User: The target is a DUF2267 domain-containing protein from Phytohabitans.

Target sequence: MATNKPHGYLGDTIEKTDVLLKDIESELGLPKERRDLSYKAMRAVLHALRDRLGVEESAQLAAQLPTLVRGAYYEGWQPETVPVKMSREEWLQRVYVECPLDVKGGTPRLVQAVLGSLSRHVTRGEWDDVRASLPDDYASMIP

Starting minibinder: SDDDIEELIELFDEIMEIIEEFEESGEPLSDEDRRALEELAEEAREILDNYDDLLANDIRALLDGELREVEELDEERKRNQ

The predicted pose of the binder on its target:
Amino acid sequence: MATNKPHGYLGDTIEKTDVLLKDIESELGLPKERRDLSYKAMRAVLHALRDRLGVEESAQLAAQLPTLVRGAYYEGWQPETVPVKMSREEWLQRVYVECPLDVKGGTPRLVQAVLGSLSRHVTRGEWDDVRASLPDDYASMIP
Amino acid sequence: SDDDIEELIELFDEIMEIIEEFEESGEPLSDEDRRALEELAEEAREILDNYDDLLANDIRALLDGELREVEELDEERKRNQ
């Protein structure tokens, strides 16, 4: 099906994605010319999050992501396997394998920064739904 | 870089203006608009080709997908002339 997005959406999605990435860059203290690092971090966290969420919750979250980010969110998704049962440690390991970036505070800090940025760019109601869908032991990383 | 991202946004806005007018026209893509799209796409690709990372790759895929849809619609309209 052809996209039904409004006029100017290609430029808009890049701009919105850049705002998310600048948030993450600033939070983690990443180099200014390395927007690709914050993108890789965001991508890894989104993939781990997507796999821990059920199909309905994933679709609801994705609808509020910029188009570019939504495409990345769904890449490689196997909806017949979700939610994938994972301990907190297994979930963090998935993030690190995809984005082996060593930041102060470790992978939990990286996750916290990414989710913090995302939470500021989706509705409060949707973010509350995401939080309610996750195990309680993830809580320290979820804004 | 910040300058490259801003230039890409501007190029994509120009591309979308042409695509939107094309979609609304109901007509095949004019030679003038085809040339303009090709030139703008090449400019965007020249910026993206300076990078070999996931972000640049995903932006490139987004552009390529949109242009593929334009070509498919243009071919459909030419068959119905």

Advisor: All structures and outcomes here are computed predictions, so real binding may differ.

User: Does D13G+L54W improve recognition of the target? Binder Asp13, in helix 1, grazes target Gly8 and Gly11; Leu54, in helix 3, rests against target Tyr39 and Arg43.

Advisor: No, predicted recognition worsens greatly. Gly13 only brushes target His7. Trp54 adds target Glu75, but binder Leu55 loses target Leu21. Glycine may loosen the helix, or tryptophan may crowd its neighbours.

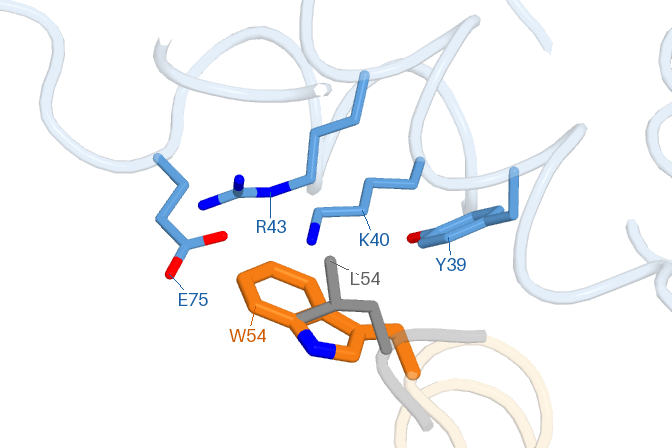
L54W beside target Tyr39, Arg43 and Glu75, with the old side chain gray, the new orange and target residues blue. Dashes in these pictures mark polar contacts in a single prediction; the discussion ignores those that don't recur across predictions.

User: If I introduce F12Y+E69I, does binding go down? Binder Phe12 lies against target Leu10 and Ile14; Glu69, in helix 3, has no lasting contact.

Advisor: Yes, predicted binding drops sharply, and the binder cannot be placed reliably. Tyrosine's hydroxyl may suit this greasy patch poorly, though Ile69 could contribute.

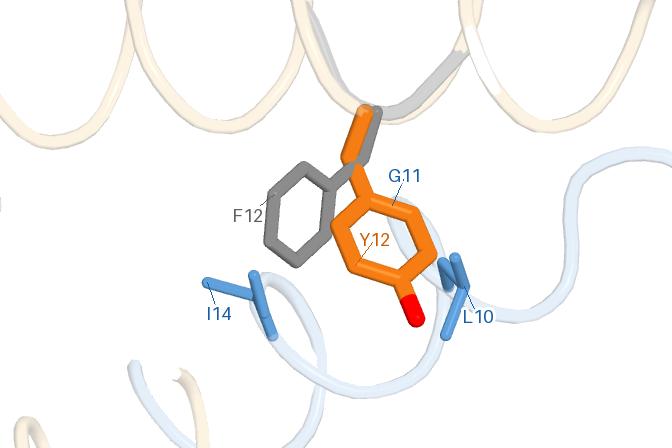
F12Y, overlaid on the earlier pose, near target Leu10 and Ile14.

User: Is I9H+I59N a help, a hindrance, or neither? Binder Ile9 touches target Gly11, Ile14 and Glu15; Ile59 touches target Leu68.

Advisor: A predicted hindrance. His9 hydrogen-bonds to the Gly11 backbone but loses Glu15, Asn59 still meets Leu68, and binder Asp2 loses its salt bridge to target Arg35. Polar groups probably cover these hydrophobic residues less well.

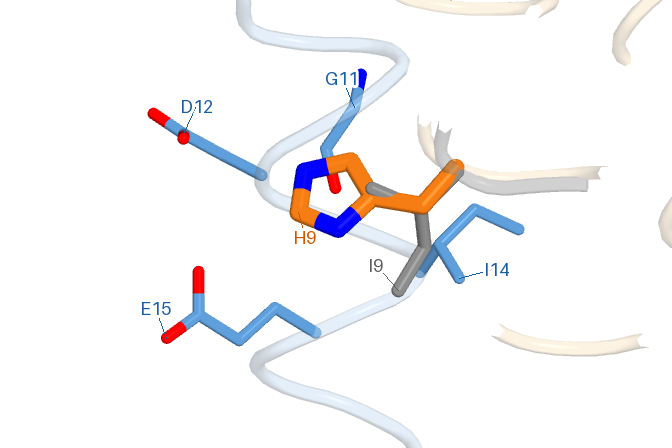
I9H near target Gly11, Ile14 and Glu15.

User: Predict the outcome of M16L+D53Y on complex formation. Binder Met16 contacts target Gly8, Tyr9 and Leu10; Asp53, in a loop, meets target Asp36.

Advisor: Complex formation is predicted to be disfavoured. Leu16 trades Leu10 for target His7, Tyr53 hardly reaches Asp36, and binder Leu55 loses target Leu21. Lost packing may outweigh relief from the neighbouring negative charges.

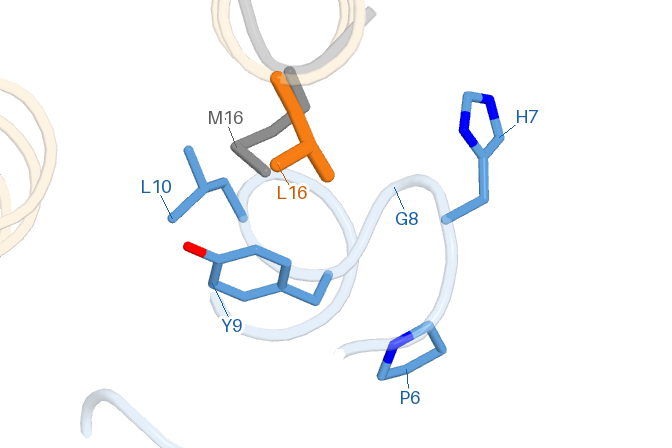
M16L beside target His7, Gly8, Tyr9 and Leu10.

User: Does D2W+D13S improve recognition? Binder Asp2 forms a salt bridge with target Arg35, near target Asp18; Asp13 skims target Gly8 and Gly11.

Advisor: No, predicted recognition is far worse, with no dependable placement. Tryptophan cannot form that salt bridge, a plausible cost, but Ser13 may also matter.

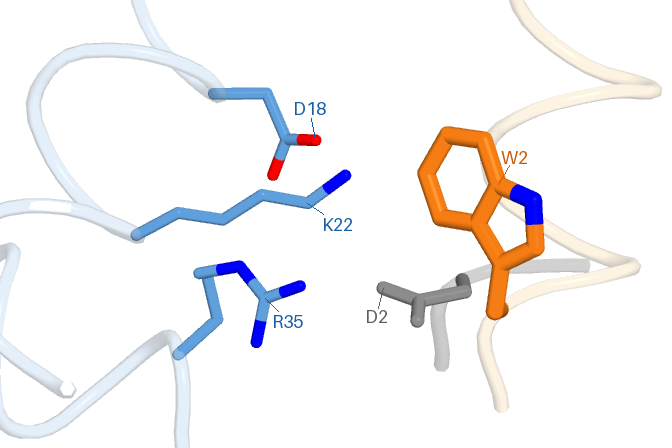
D2W, overlaid on the earlier pose, near target Asp18 and Arg35.

User: With E20Q+D53F, does binding go down? Binder Glu20 brushes target His7, and Asp53 adjoins target Asp36.

Advisor: Yes, it is expected to fall steeply. Both replacements keep those partners, but the binder shifts and its Leu55 loses target Leu21. As with tyrosine, a ring at 53 may disturb the nearby packing.

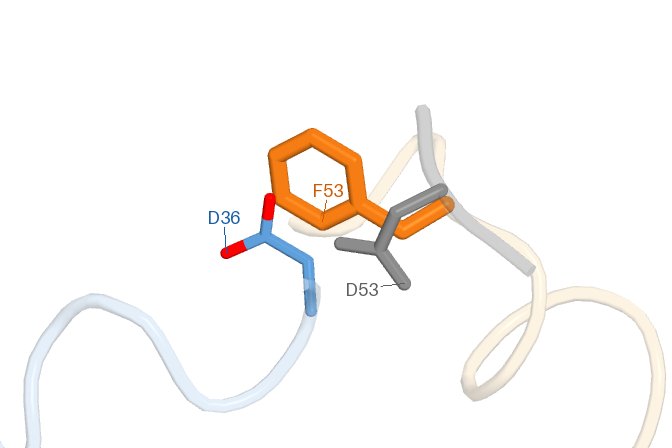
D53F beside target Asp36.

User: What is your verdict on L11I+L54D? Binder Leu11 has no regular target contact; Leu54 lies against target Tyr39 and Arg43.

Advisor: Neither help nor hindrance, by prediction, so the starting sequence remains the best design so far. Ile11 stays off the interface. Asp54 keeps both partners and forms salt bridges with target Lys40 and Arg43, while binder Glu17 pairs with target Lys5. These gains may merely offset lost hydrophobic surface.

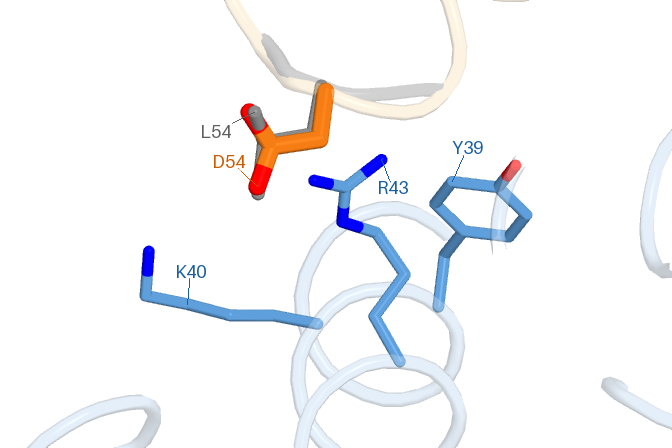
L54D among target Tyr39, Lys40 and Arg43.

User: Predict the outcome of D58I+E66L. Binder Asp58 hydrogen-bonds to target Tyr39 and forms a salt bridge with target Arg43; Glu66 touches target Leu10.

Advisor: Complex formation is predicted to be strongly disfavoured, and no convincing arrangement emerges. Isoleucine can make neither of Asp58's polar interactions, the likelier cause, although Leu66 is not tested alone.

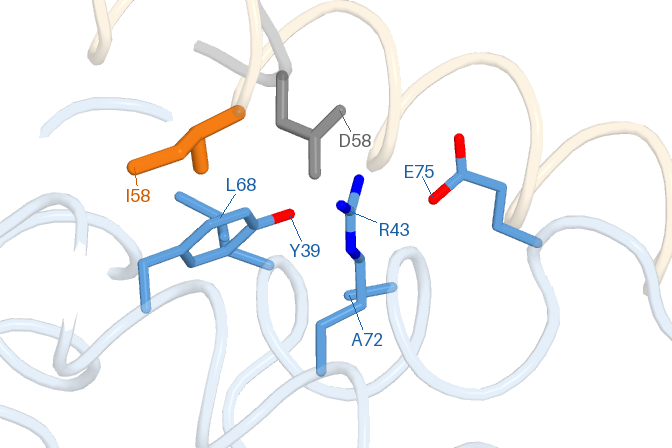
D58I near target Tyr39, Arg43 and Glu75.

User: Does F12A+L55M improve recognition? Binder Phe12 covers target Leu10 and Ile14; Leu55 nestles among target Leu21, Arg35 and Tyr39.

Advisor: Yes, predicted recognition improves, making this the best design so far. Ala12 touches only Leu10, Met55 keeps the same partners, and binder Glu66 loses Leu10. Contacts alone don't explain the gain; a smaller residue at 12 or a more flexible one at 55 may ease the fit.

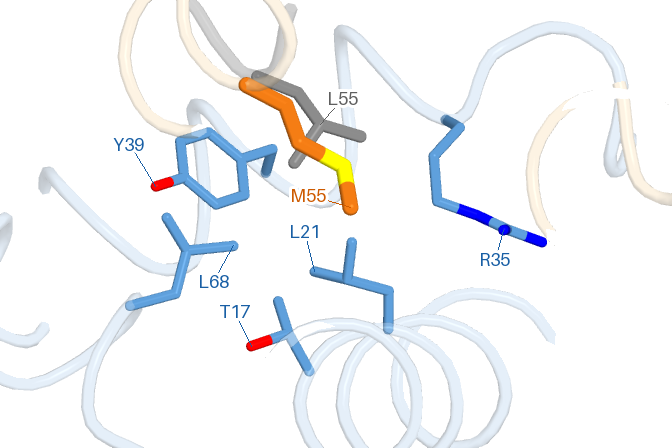
L55M among target Leu21, Arg35 and Tyr39.

User: If I add M16Q+E20N, does binding go down? Binder Met16 now touches target Tyr9 and Leu10; Glu20 has no persistent partner.

Advisor: No, predicted binding goes up, and both mutations carry forward. Gln16 contacts target Gly8 and Leu10 and hydrogen-bonds to the Leu10 backbone, while binder Glu66 moves from Tyr9 back to Leu10. Asn20 stays unengaged, so the hydrogen bond, which methionine's side chain cannot match, is the likelier explanation.

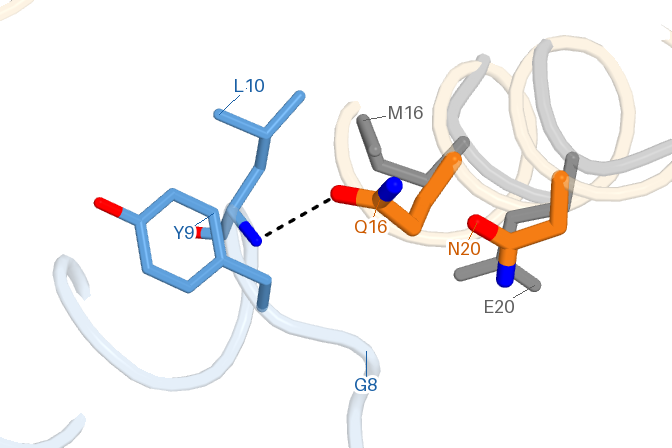
M16Q+E20N with target Gly8, Tyr9 and Leu10.

User: Is A12E+I59F a help, a hindrance, or neither? Binder Ala12 meets target Leu10, and Ile59 meets target Leu68.

Advisor: A large predicted hindrance, leaving the binder's position uncertain. Glutamate would bring charge to a hydrophobic patch, and phenylalanine may be too bulky beside Leu68.

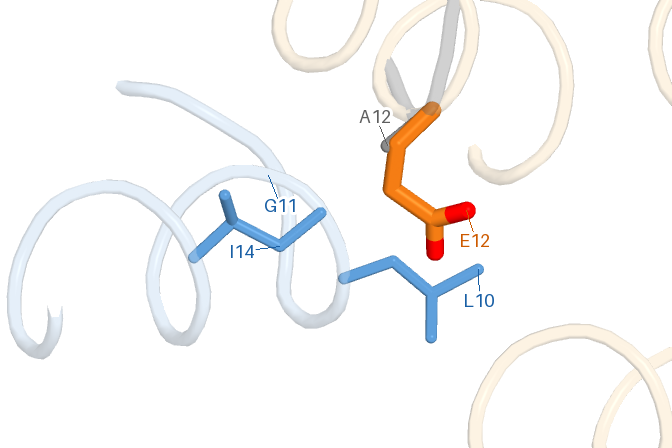
A12E, overlaid on the earlier pose, near target Leu10 and Ile14.

User: Predict the outcome of I59R+L62R. Binder Ile59 contacts target Leu68; Leu62 contacts target Leu10 and Leu68.

Advisor: The complex is predicted to be heavily disfavoured, with no trustworthy docking. Burying long, charged side chains against leucines is probably too costly.

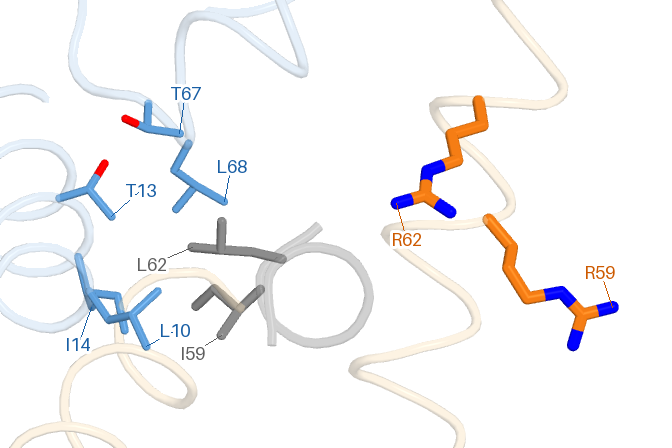
I59R+L62R, overlaid on the earlier pose, near target Leu10, Ile14 and Leu68.

User: Does M55H+N57R improve recognition? Binder Met55 sits among target Leu21, Arg35 and Tyr39; Asn57 has no consistent contact.

Advisor: Yes, predicted recognition improves, and this becomes the best design so far. His55 keeps those neighbours, and Arg57 forms a salt bridge with target Glu75. That pairing may outweigh Arg57's proximity to target Arg43 and binder Asp2's lost bridge to target Lys32, though histidine could also contribute.

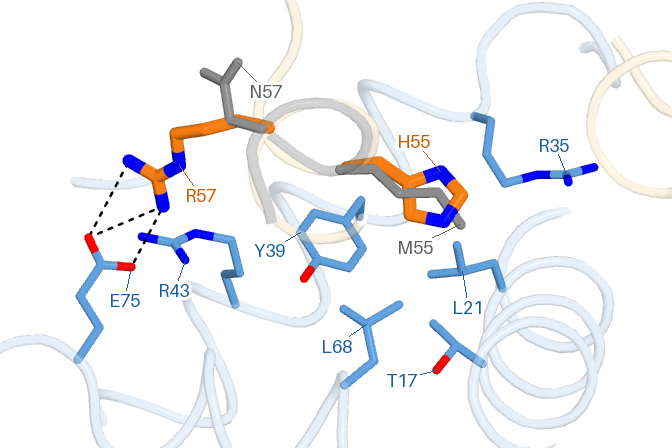
M55H+N57R with target Leu21, Arg35, Tyr39, Arg43 and Glu75.

User: With D53R+D58Y, does binding go down? Binder Asp53 touches target Asp36; Asp58 bonds with target Tyr39 and Arg43.

Advisor: Yes, predicted binding falls greatly, and the model finds no reliable placement. Arginine might complement Asp36, but tyrosine, like isoleucine earlier, removes the charge that pairs with Arg43. Either mutation could be responsible.

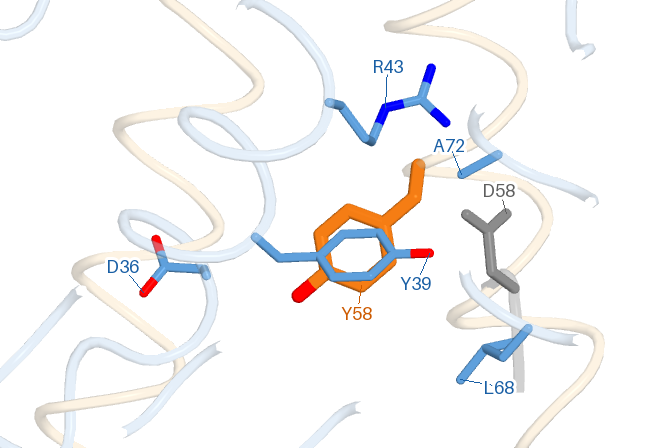
D58Y, overlaid on the earlier pose, near target Tyr39 and Arg43.

User: What is your verdict on D13T+E66W? Binder Asp13 now hydrogen-bonds to target His7 and the Gly8 backbone; Glu66 touches target Leu10.

Advisor: A major hindrance in the predictions. Thr13 only skims target Pro6, His7 and Gly8, while Trp66 keeps Leu10 and adds target Tyr9. The lost hydrogen bonds may matter more than the added aromatic contact.

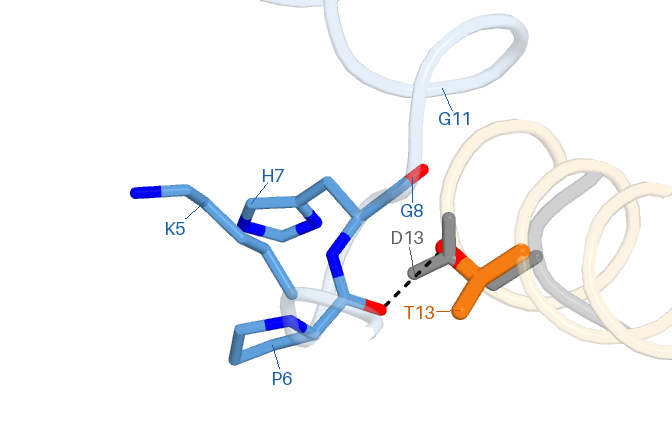
D13T beside target Pro6, His7 and Gly8.

User: Predict the outcome of D2W+D13E. Binder Asp2 pairs with target Arg35; Asp13 bonds to target His7 and Gly8.

Advisor: Complex formation is predicted to be strongly disfavoured, without a credible bound arrangement. Trp2 again removes the salt bridge, and glutamate keeps the charge at 13 but may be too long. Their effects cannot be separated.

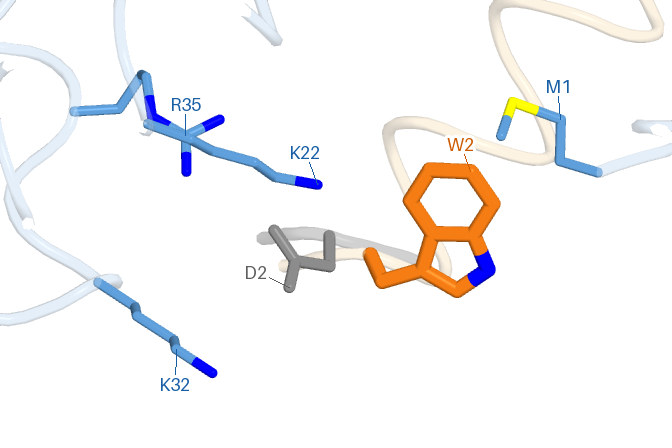
D2W, overlaid on the earlier pose, near target Lys32 and Arg35.

User: Which design is best overall, and what does this target want?

Advisor: The best carries F12A+M16Q+E20N+L55H+N57R. It is predicted to bind far better than the starting design, with a confidently modelled interface.

Its sequence: SDDDIEELIELADEIQEIINEFEESGEPLSDEDRRALEELAEEAREILDNYDDLHARDIRALLDGELREVEELDEERKRNQ

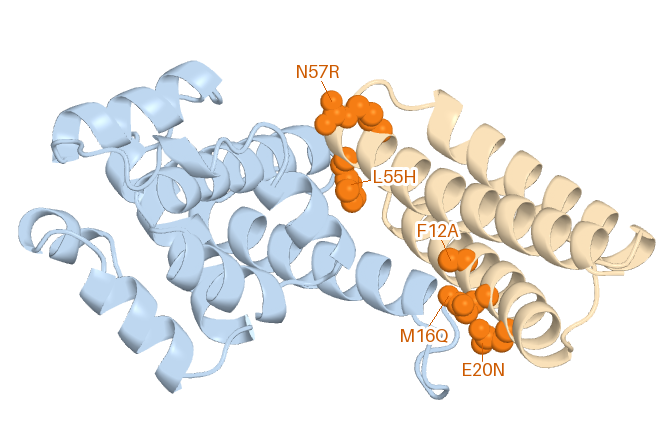
The final complex, target pale blue and binder pale orange, with side chains that differ from the start as orange spheres.

Every variant pairs mutations, so preferences at single positions are inferences. The predictions favour a hydrophobic centre, with binder Ile9, Ile59, Leu62 and a small Ala12 covering target Leu10, Ile14 and Leu68. Histidine at binder position 55 suits the space among target Leu21, Arg35 and Tyr39, and position 54 accepts leucine or aspartate.

Around that centre, they favour well-matched polar groups: binder Asp2 for target Arg35, Asp13 for His7 and Gly8, Gln16 for the Leu10 backbone, Arg57 for Glu75, and Asp58 for Tyr39 and Arg43. They argue against polar or charged replacements in the centre, replacing the aspartates at 2, 13 and 58, and bulky aromatics at binder positions 53, 54, 59 and 66.